The starting design was an 80-residue minibinder set against a DUF6933 domain-containing protein from Oscillibacter.

Target: MAMEFGYTIPLQRHLKMRTPSSAKAAVPFFCWDIHLLTIQKRKAALVMNCGSRYSILLYGMEATDWKRLPDMIQSEIRSAILREGLSEFEATRYFTLSGPLRISRPHGPESVSGLNWVIRLLLQQFSLLDDSRLSQLQIAHIMNDEIYHAAELSMRGSPREFFLMGFRCL

Starting design: GDDDDDSGRFAVDAFDVDITDDGILTLTVYFYSAKDGEETELDSVTLTVSIKGATPSEIVKLIVNLEQEAIAEFRRRRRR

Here is the predicted structure of the unmutated complex.
Amino acid sequence: MAMEFGYTIPLQRHLKMRTPSSAKAAVPFFCWDIHLLTIQKRKAALVMNCGSRYSILLYGMEATDWKRLPDMIQSEIRSAILREGLSEFEATRYFTLSGPLRISRPHGPESVSGLNWVIRLLLQQFSLLDDSRLSQLQIAHIMNDEIYHAAELSMRGSPREFFLMGFRCL
Amino acid sequence: GDDDDDSGRFAVDAFDVDITDDGILTLTVYFYSAKDGEETELDSVTLTVSIKGATPSEIVKLIVNLEQEAIAEFRRRRRR
């Protein structure tokens, strides 16, 4: 079992990294695709759970943030879990069960379709970006409540609902 | 022989998006082939539009239109 961060091409180019290997982890709940956007001259990292489309948005990323990106994303995921009302125990269990971190390419066509879906939601509301804060809780709240059809689950629901459902199945 | 680029043997990857202070949106669409379980980058198309004064719903329509234009341009490039 591994936690996998899939880096999209814009992010790979920004980090000046060599192409990572293909995605291999079988459990989407522990996989996240990470995407770079530039909005009004500021770099943003969009962090999307592959199993649920649950998203975290970091806006105004600076050089020191990019150097610590994997650790920063893990910290932001933990904070998001706690903000959803889950306990410290549940958050720690998530990271223990996910396993060691691996960087890969994005997690396939369904996940990329999810990223583009979330990007459209973000761009609808980009005027709500708060340039005084890194974590964009207001926009993320809107994105995480948008209803979609999750084909693998044969269900309609929001990214927040599907993400929380993943914890109940641990 | 002919390049069979009209077959739909490509996938669109995540958009690269840039929005300037003046409301200029630049969209880059990446095109990949996922043949034999491997992803190979085929091309990318970059298009630009002004979203100044646009409502949220107008912005979504503009992005959808740009994606469609990028796909059309990619297909034209492959038909040479």

The binder's first strand paired with the target's backbone at Thr38 and Gln40, and the preceding loop lay against the target's His35, Leu115 and Asn116. Its helix covered the target's Arg120, Leu123 and Gln124, while its other strands reached Ile9, Pro10 and Arg13. All structures and binding effects here were computed, and none was tested experimentally.

A14H/D16L was expected to weaken binding. The binder's Ala14 had fitted against the target's His35 and Leu115, and Asp16 against Pro10. The variant could not be placed reliably, leaving the cause unclear.

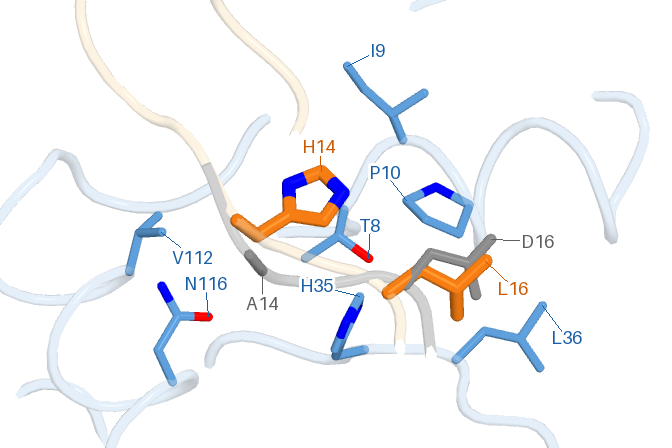
A14H/D16L near the target's Pro10, His35 and Asn116, with old side chains gray, new ones orange and target residues blue. Throughout, dashed lines are the polar contacts of just the one model drawn; the text goes by what most predictions agree on, which may be fewer bonds.

With I19M, predicted affinity rose. Methionine kept isoleucine's backbone bonds and its contacts with the target's Ile39 and Phe126. Elsewhere, the binder's Ala14 reached Thr8 and Ile63 reached Arg120, while Tyr30 left Pro10, though none of this clearly explained the gain. This became the running best.

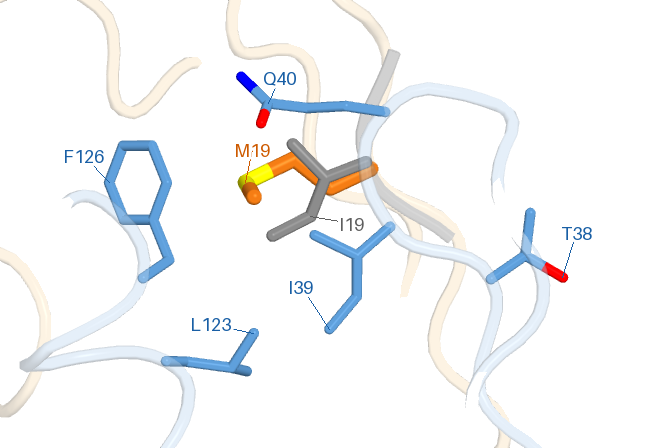
I19M beside the target's Thr38, Ile39, Gln40 and Phe126.

In the model, A14Y/P56Y greatly weakened the interface and left no dependable pose. Tyrosines may have been too bulky where the binder's Ala14 met the target's His35 and Leu115, or where Pro56 met Gln124.

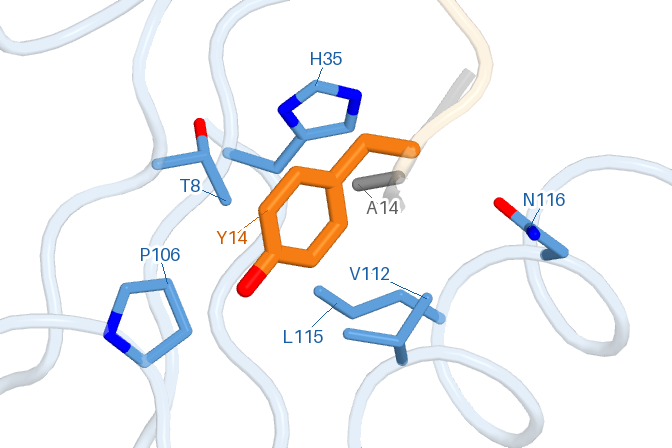
A14Y near the target's Thr8, His35 and Leu115.

The F15P/M19V/D21E variant was predicted to bind much more loosely. The binder's Phe15 had lain against the target's Asn116, Ile119 and Arg120; proline lost those contacts and the backbone bond to Asn116. Val19 lost the target's Ile39, and Glu21 gave up aspartate's salt bridge to Lys41.

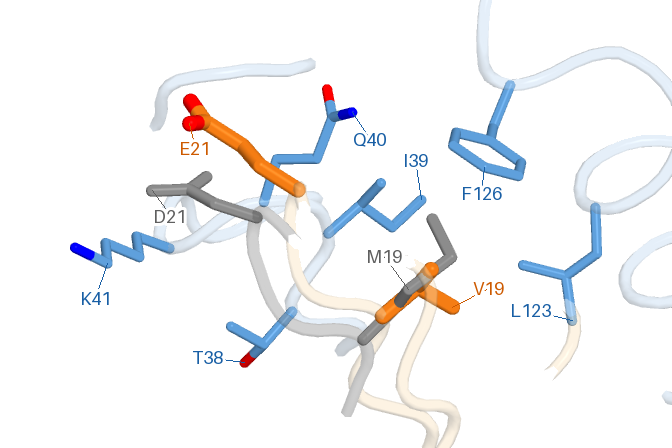
M19V/D21E beside the target's Ile39, Gln40, Lys41 and Phe126.

Following G23N, modeled binding was worse than for the running best. The binder's Gly23 had made no lasting contact, and asparagine only grazed the target's Phe126. The contacts did not explain the decline.

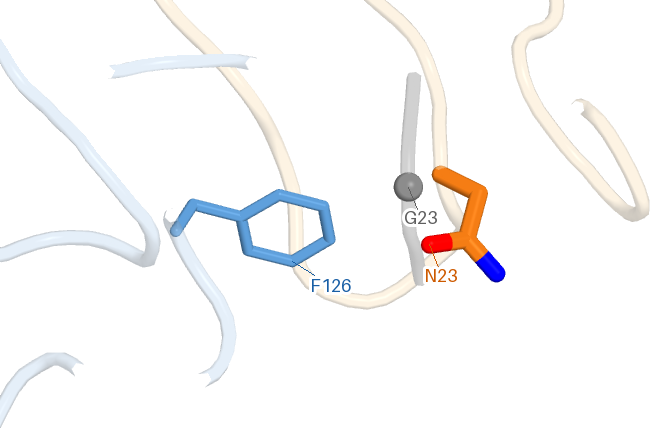
G23N near the target's Phe126.

F15P/M19V/I63V was expected to weaken binding. The binder's Pro15, with neither an aromatic ring nor a backbone NH, again lost the target's Asn116, Ile119 and Arg120, and Val19 again lost Ile39. The shorter Val63 left Arg120 and scarcely reached Leu123.

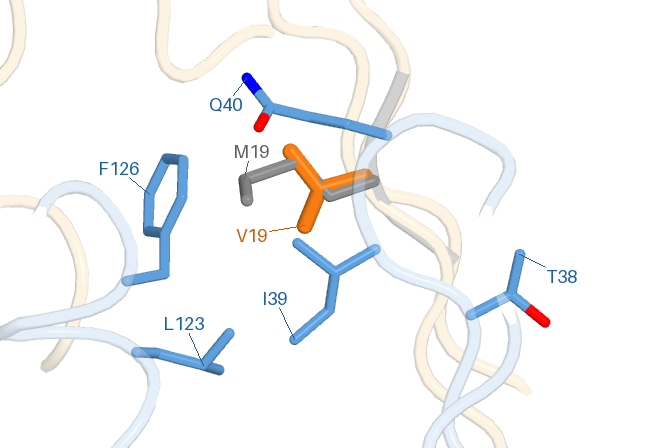
M19V beside the target's Thr38, Ile39 and Phe126.

With V12P/F15K, predicted affinity fell sharply, and no trustworthy pose emerged. The binder's Val12 had only brushed the target, so losing the well-seated Phe15 was a plausible cause, although proline could also have distorted the loop.

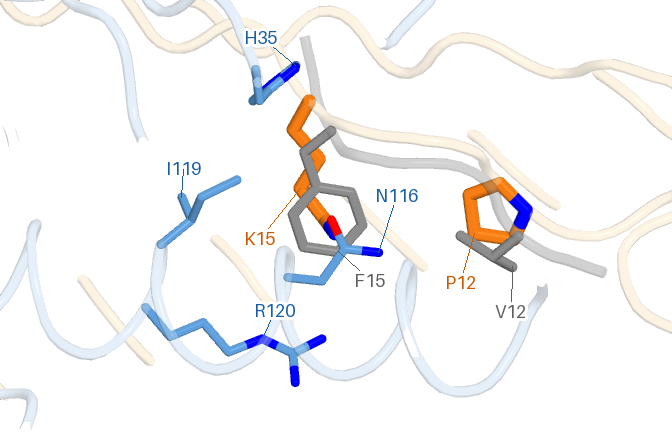
V12P/F15K near the target's His35, Asn116, Ile119 and Arg120.

The model gave A11W/A14W/F15Q a far weaker interface. The binder's Trp11 still met the target's Pro109, but Trp14 lost alanine's close fit against His35 and Leu115, and Gln15 lost both backbone bonds and phenylalanine's packing. The enlarged loop apparently could not settle.

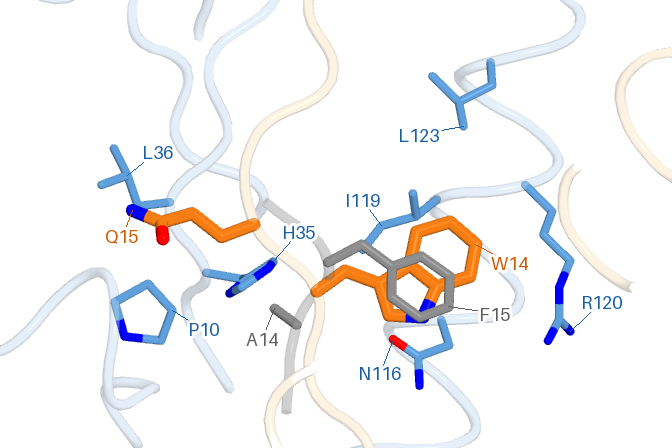
A14W/F15Q near the target's Pro10, His35 and Asn116, with the old binder laid onto the new pose.

The I59L/I63L variant was predicted to bind more loosely. The binder's Leu63 kept the target's Arg120 and Leu123, but Leu59 only skimmed Leu123, where isoleucine had rested firmly. Side-chain shape may therefore have mattered as well as hydrophobicity.

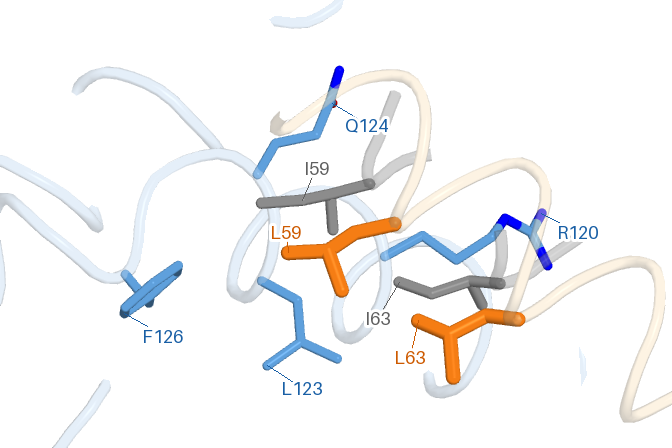
I59L/I63L facing the target's Arg120, Leu123 and Phe126.

Following A11S/D16T/L25M, modeled binding was far worse than for the running best. The binder's Ser11 loosened from the target's Pro109, Thr16 kept Pro10, and Met25 lost leucine's faint contact with Leu123. The binder's Val17 also left Leu37, but these modest changes did not readily explain so large a drop.

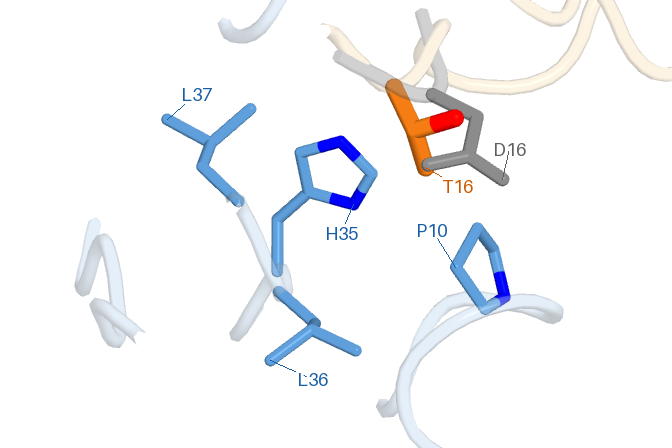
D16T near the target's Pro10, His35 and Leu37.

D18V/M19V/Y30I was expected to improve binding. The binder's Val18 stayed against the target's Thr38, and Val19 this time held both Ile39 and Phe126. Ile30 traded tyrosine's hydrogen bond to Arg13 for nonpolar contact with Ile9 and Pro10. Beta-branched residues favor strands, which may have helped, although no replacement was tested alone. All three were carried forward.

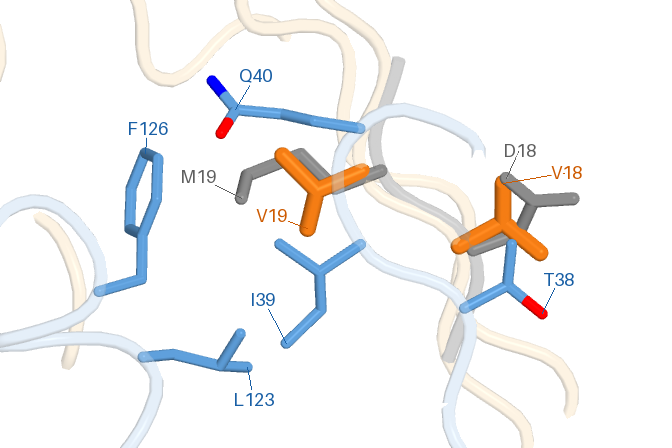
D18V/M19V along the target's Thr38, Ile39, Gln40 and Phe126.

With L25E/I30F, predicted affinity dropped steeply and the pose became uncertain. Glutamate put a charge where the binder's Leu25 had lain near the target's hydrophobic Leu123, and phenylalanine may have fitted Ile9 and Pro10 less well than isoleucine.

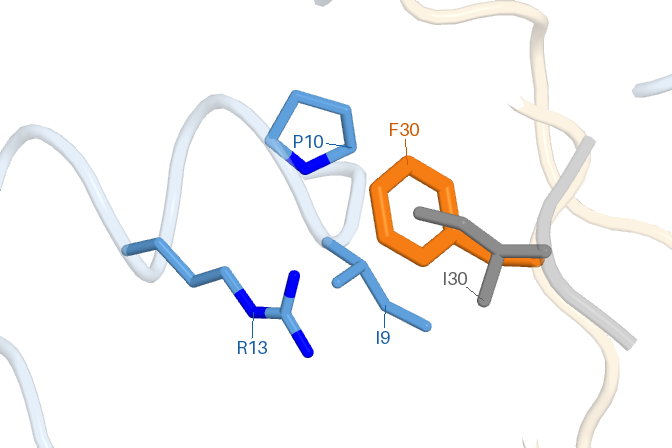
I30F near the target's Ile9, Pro10 and Arg13.

In the model, S44E/V60D greatly strengthened the interface. The binder's Ser44 had made no steady contact, whereas Glu44 formed a salt bridge with the target's Arg13. Asp60 kept valine's contact with Gln124, added a hydrogen bond to it, and took over the salt bridge to Arg120 from the binder's Glu67. Both acids complemented target arginines, a likely source of the gain, and both were kept.

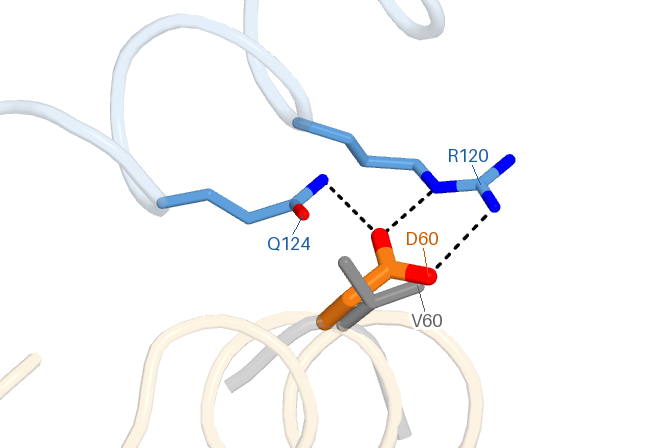
V60D facing the target's Arg120 and Gln124.

The G23N/A34E/E39M variant was predicted to bind more tightly. The binder's Glu34 reached the target's Arg105, which alanine had not, and assumed the salt bridge formerly made by Glu39. Met39 lay against both Arg105 and Ile9. Asn23, unfavorable alone in an earlier background, now hydrogen-bonded to the target's Gln40, though its share of the gain was unknown. This became the running best.

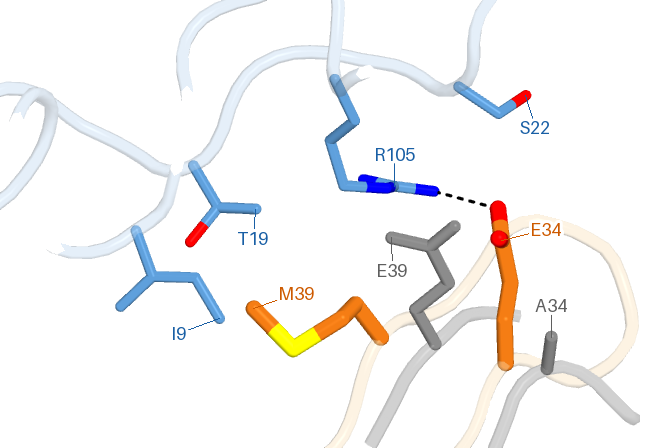
A34E/E39M near the target's Ile9, Ser22 and Arg105.

Following F15K/P56K, modeled binding was far worse than for the running best. The binder's Lys15 preserved both backbone bonds but lost phenylalanine's contacts with the target's Ile119 and Arg120, and it may have been repelled by that arginine. Lys56 met Gln124 as proline had.

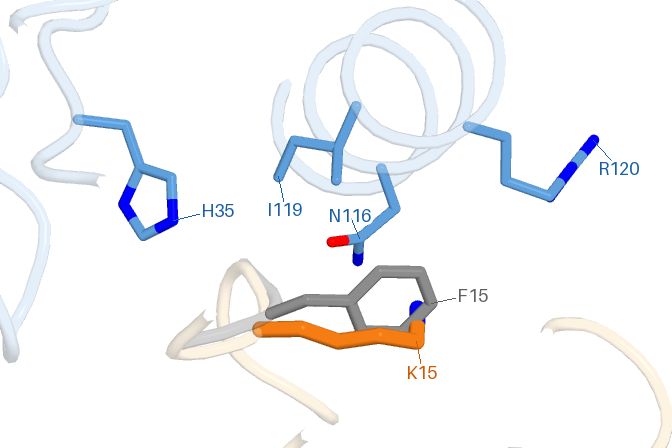
F15K beside the target's Asn116, Ile119 and Arg120.

V19A/T20I/E41D was expected to weaken binding greatly. The pose shifted as the binder's Ile20 took over Val19's backbone bonds and its contacts with the target's Ile39 and Phe126, suggesting that the strand had slipped in register. The shorter Asp41 lost glutamate's salt bridge to Arg13.

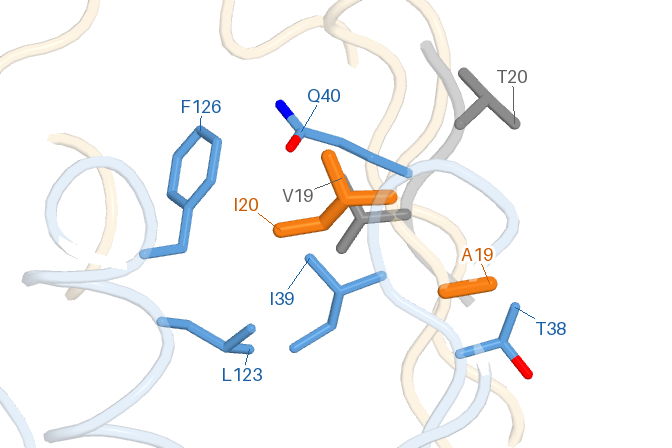
V19A/T20I along the target's Thr38, Ile39, Gln40 and Phe126.

With A14K/Y32A, predicted affinity fell sharply. The binder's Lys14 lost the target's Leu115 and lay against Thr8, Pro10 and His35, while neighboring Asp13 lost its hold on Thr8 and Ile9. Ala32 gave up only a faint contact with Ile9, so crowding in the loop seemed the likelier cause.

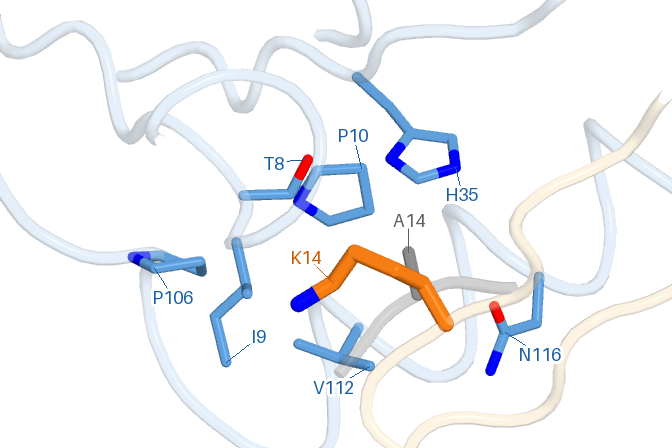
A14K among the target's Thr8, Ile9, Pro10 and His35.

The model gave D21Y/E34S/I63L a weaker interface. The binder's Tyr21 bonded to the backbone of the target's Gln40 but gave up the salt bridge to Lys41, and Asn23 lost its bond to Gln40. Ser34 forfeited the salt bridge to Arg105, while Leu63 kept isoleucine's partners. The lost charge pairs probably outweighed the new contacts.

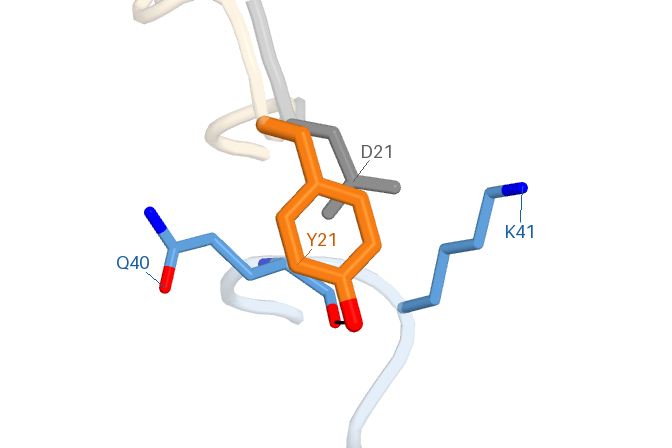
D21Y beside the target's Gln40 and Lys41.

The best design overall carried D18V/I19V/G23N/Y30I/A34E/E39M/S44E/V60D. It had a confidently modeled interface and was predicted to bind far better than the start.

Final design: GDDDDDSGRFAVDAFDVVVTDDNILTLTVIFYSEKDGEMTELDEVTLTVSIKGATPSEIDKLIVNLEQEAIAEFRRRRRR

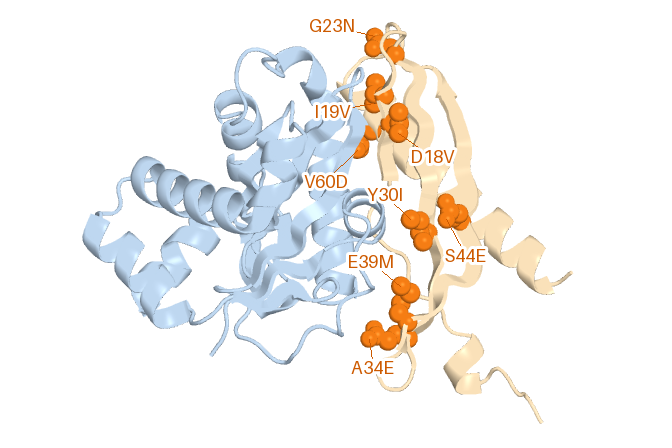
The final complex, with the target pale blue, the binder pale orange and side chains that differ from the start as orange spheres.

The predictions favored a binder strand paired with the target's Thr38 and Gln40, with hydrophobic residues at binder positions 17 and 19 covering Leu37, Ile39, Leu123 and Phe126. In the binder's loop, they favored a small Ala14 against the target's His35 and Leu115 and an aromatic Phe15 against Asn116, Ile119 and Arg120. Binder isoleucines 59 and 63 suited the target's Leu123, and the nonpolar Ile30 and Met39 suited Ile9.

Around this core, the preferred designs matched the target's positive charges with binder acids: Glu41 and Glu44 for Arg13, Asp60 for Arg120, Glu34 for Arg105 and Asp21 for Lys41. The models argued against enlarging binder position 14, replacing Phe15 with proline or a polar residue, shrinking position 19 to alanine, or leaving those target charges unpaired. Most of these replacements came in groups, so their individual effects remained inferences.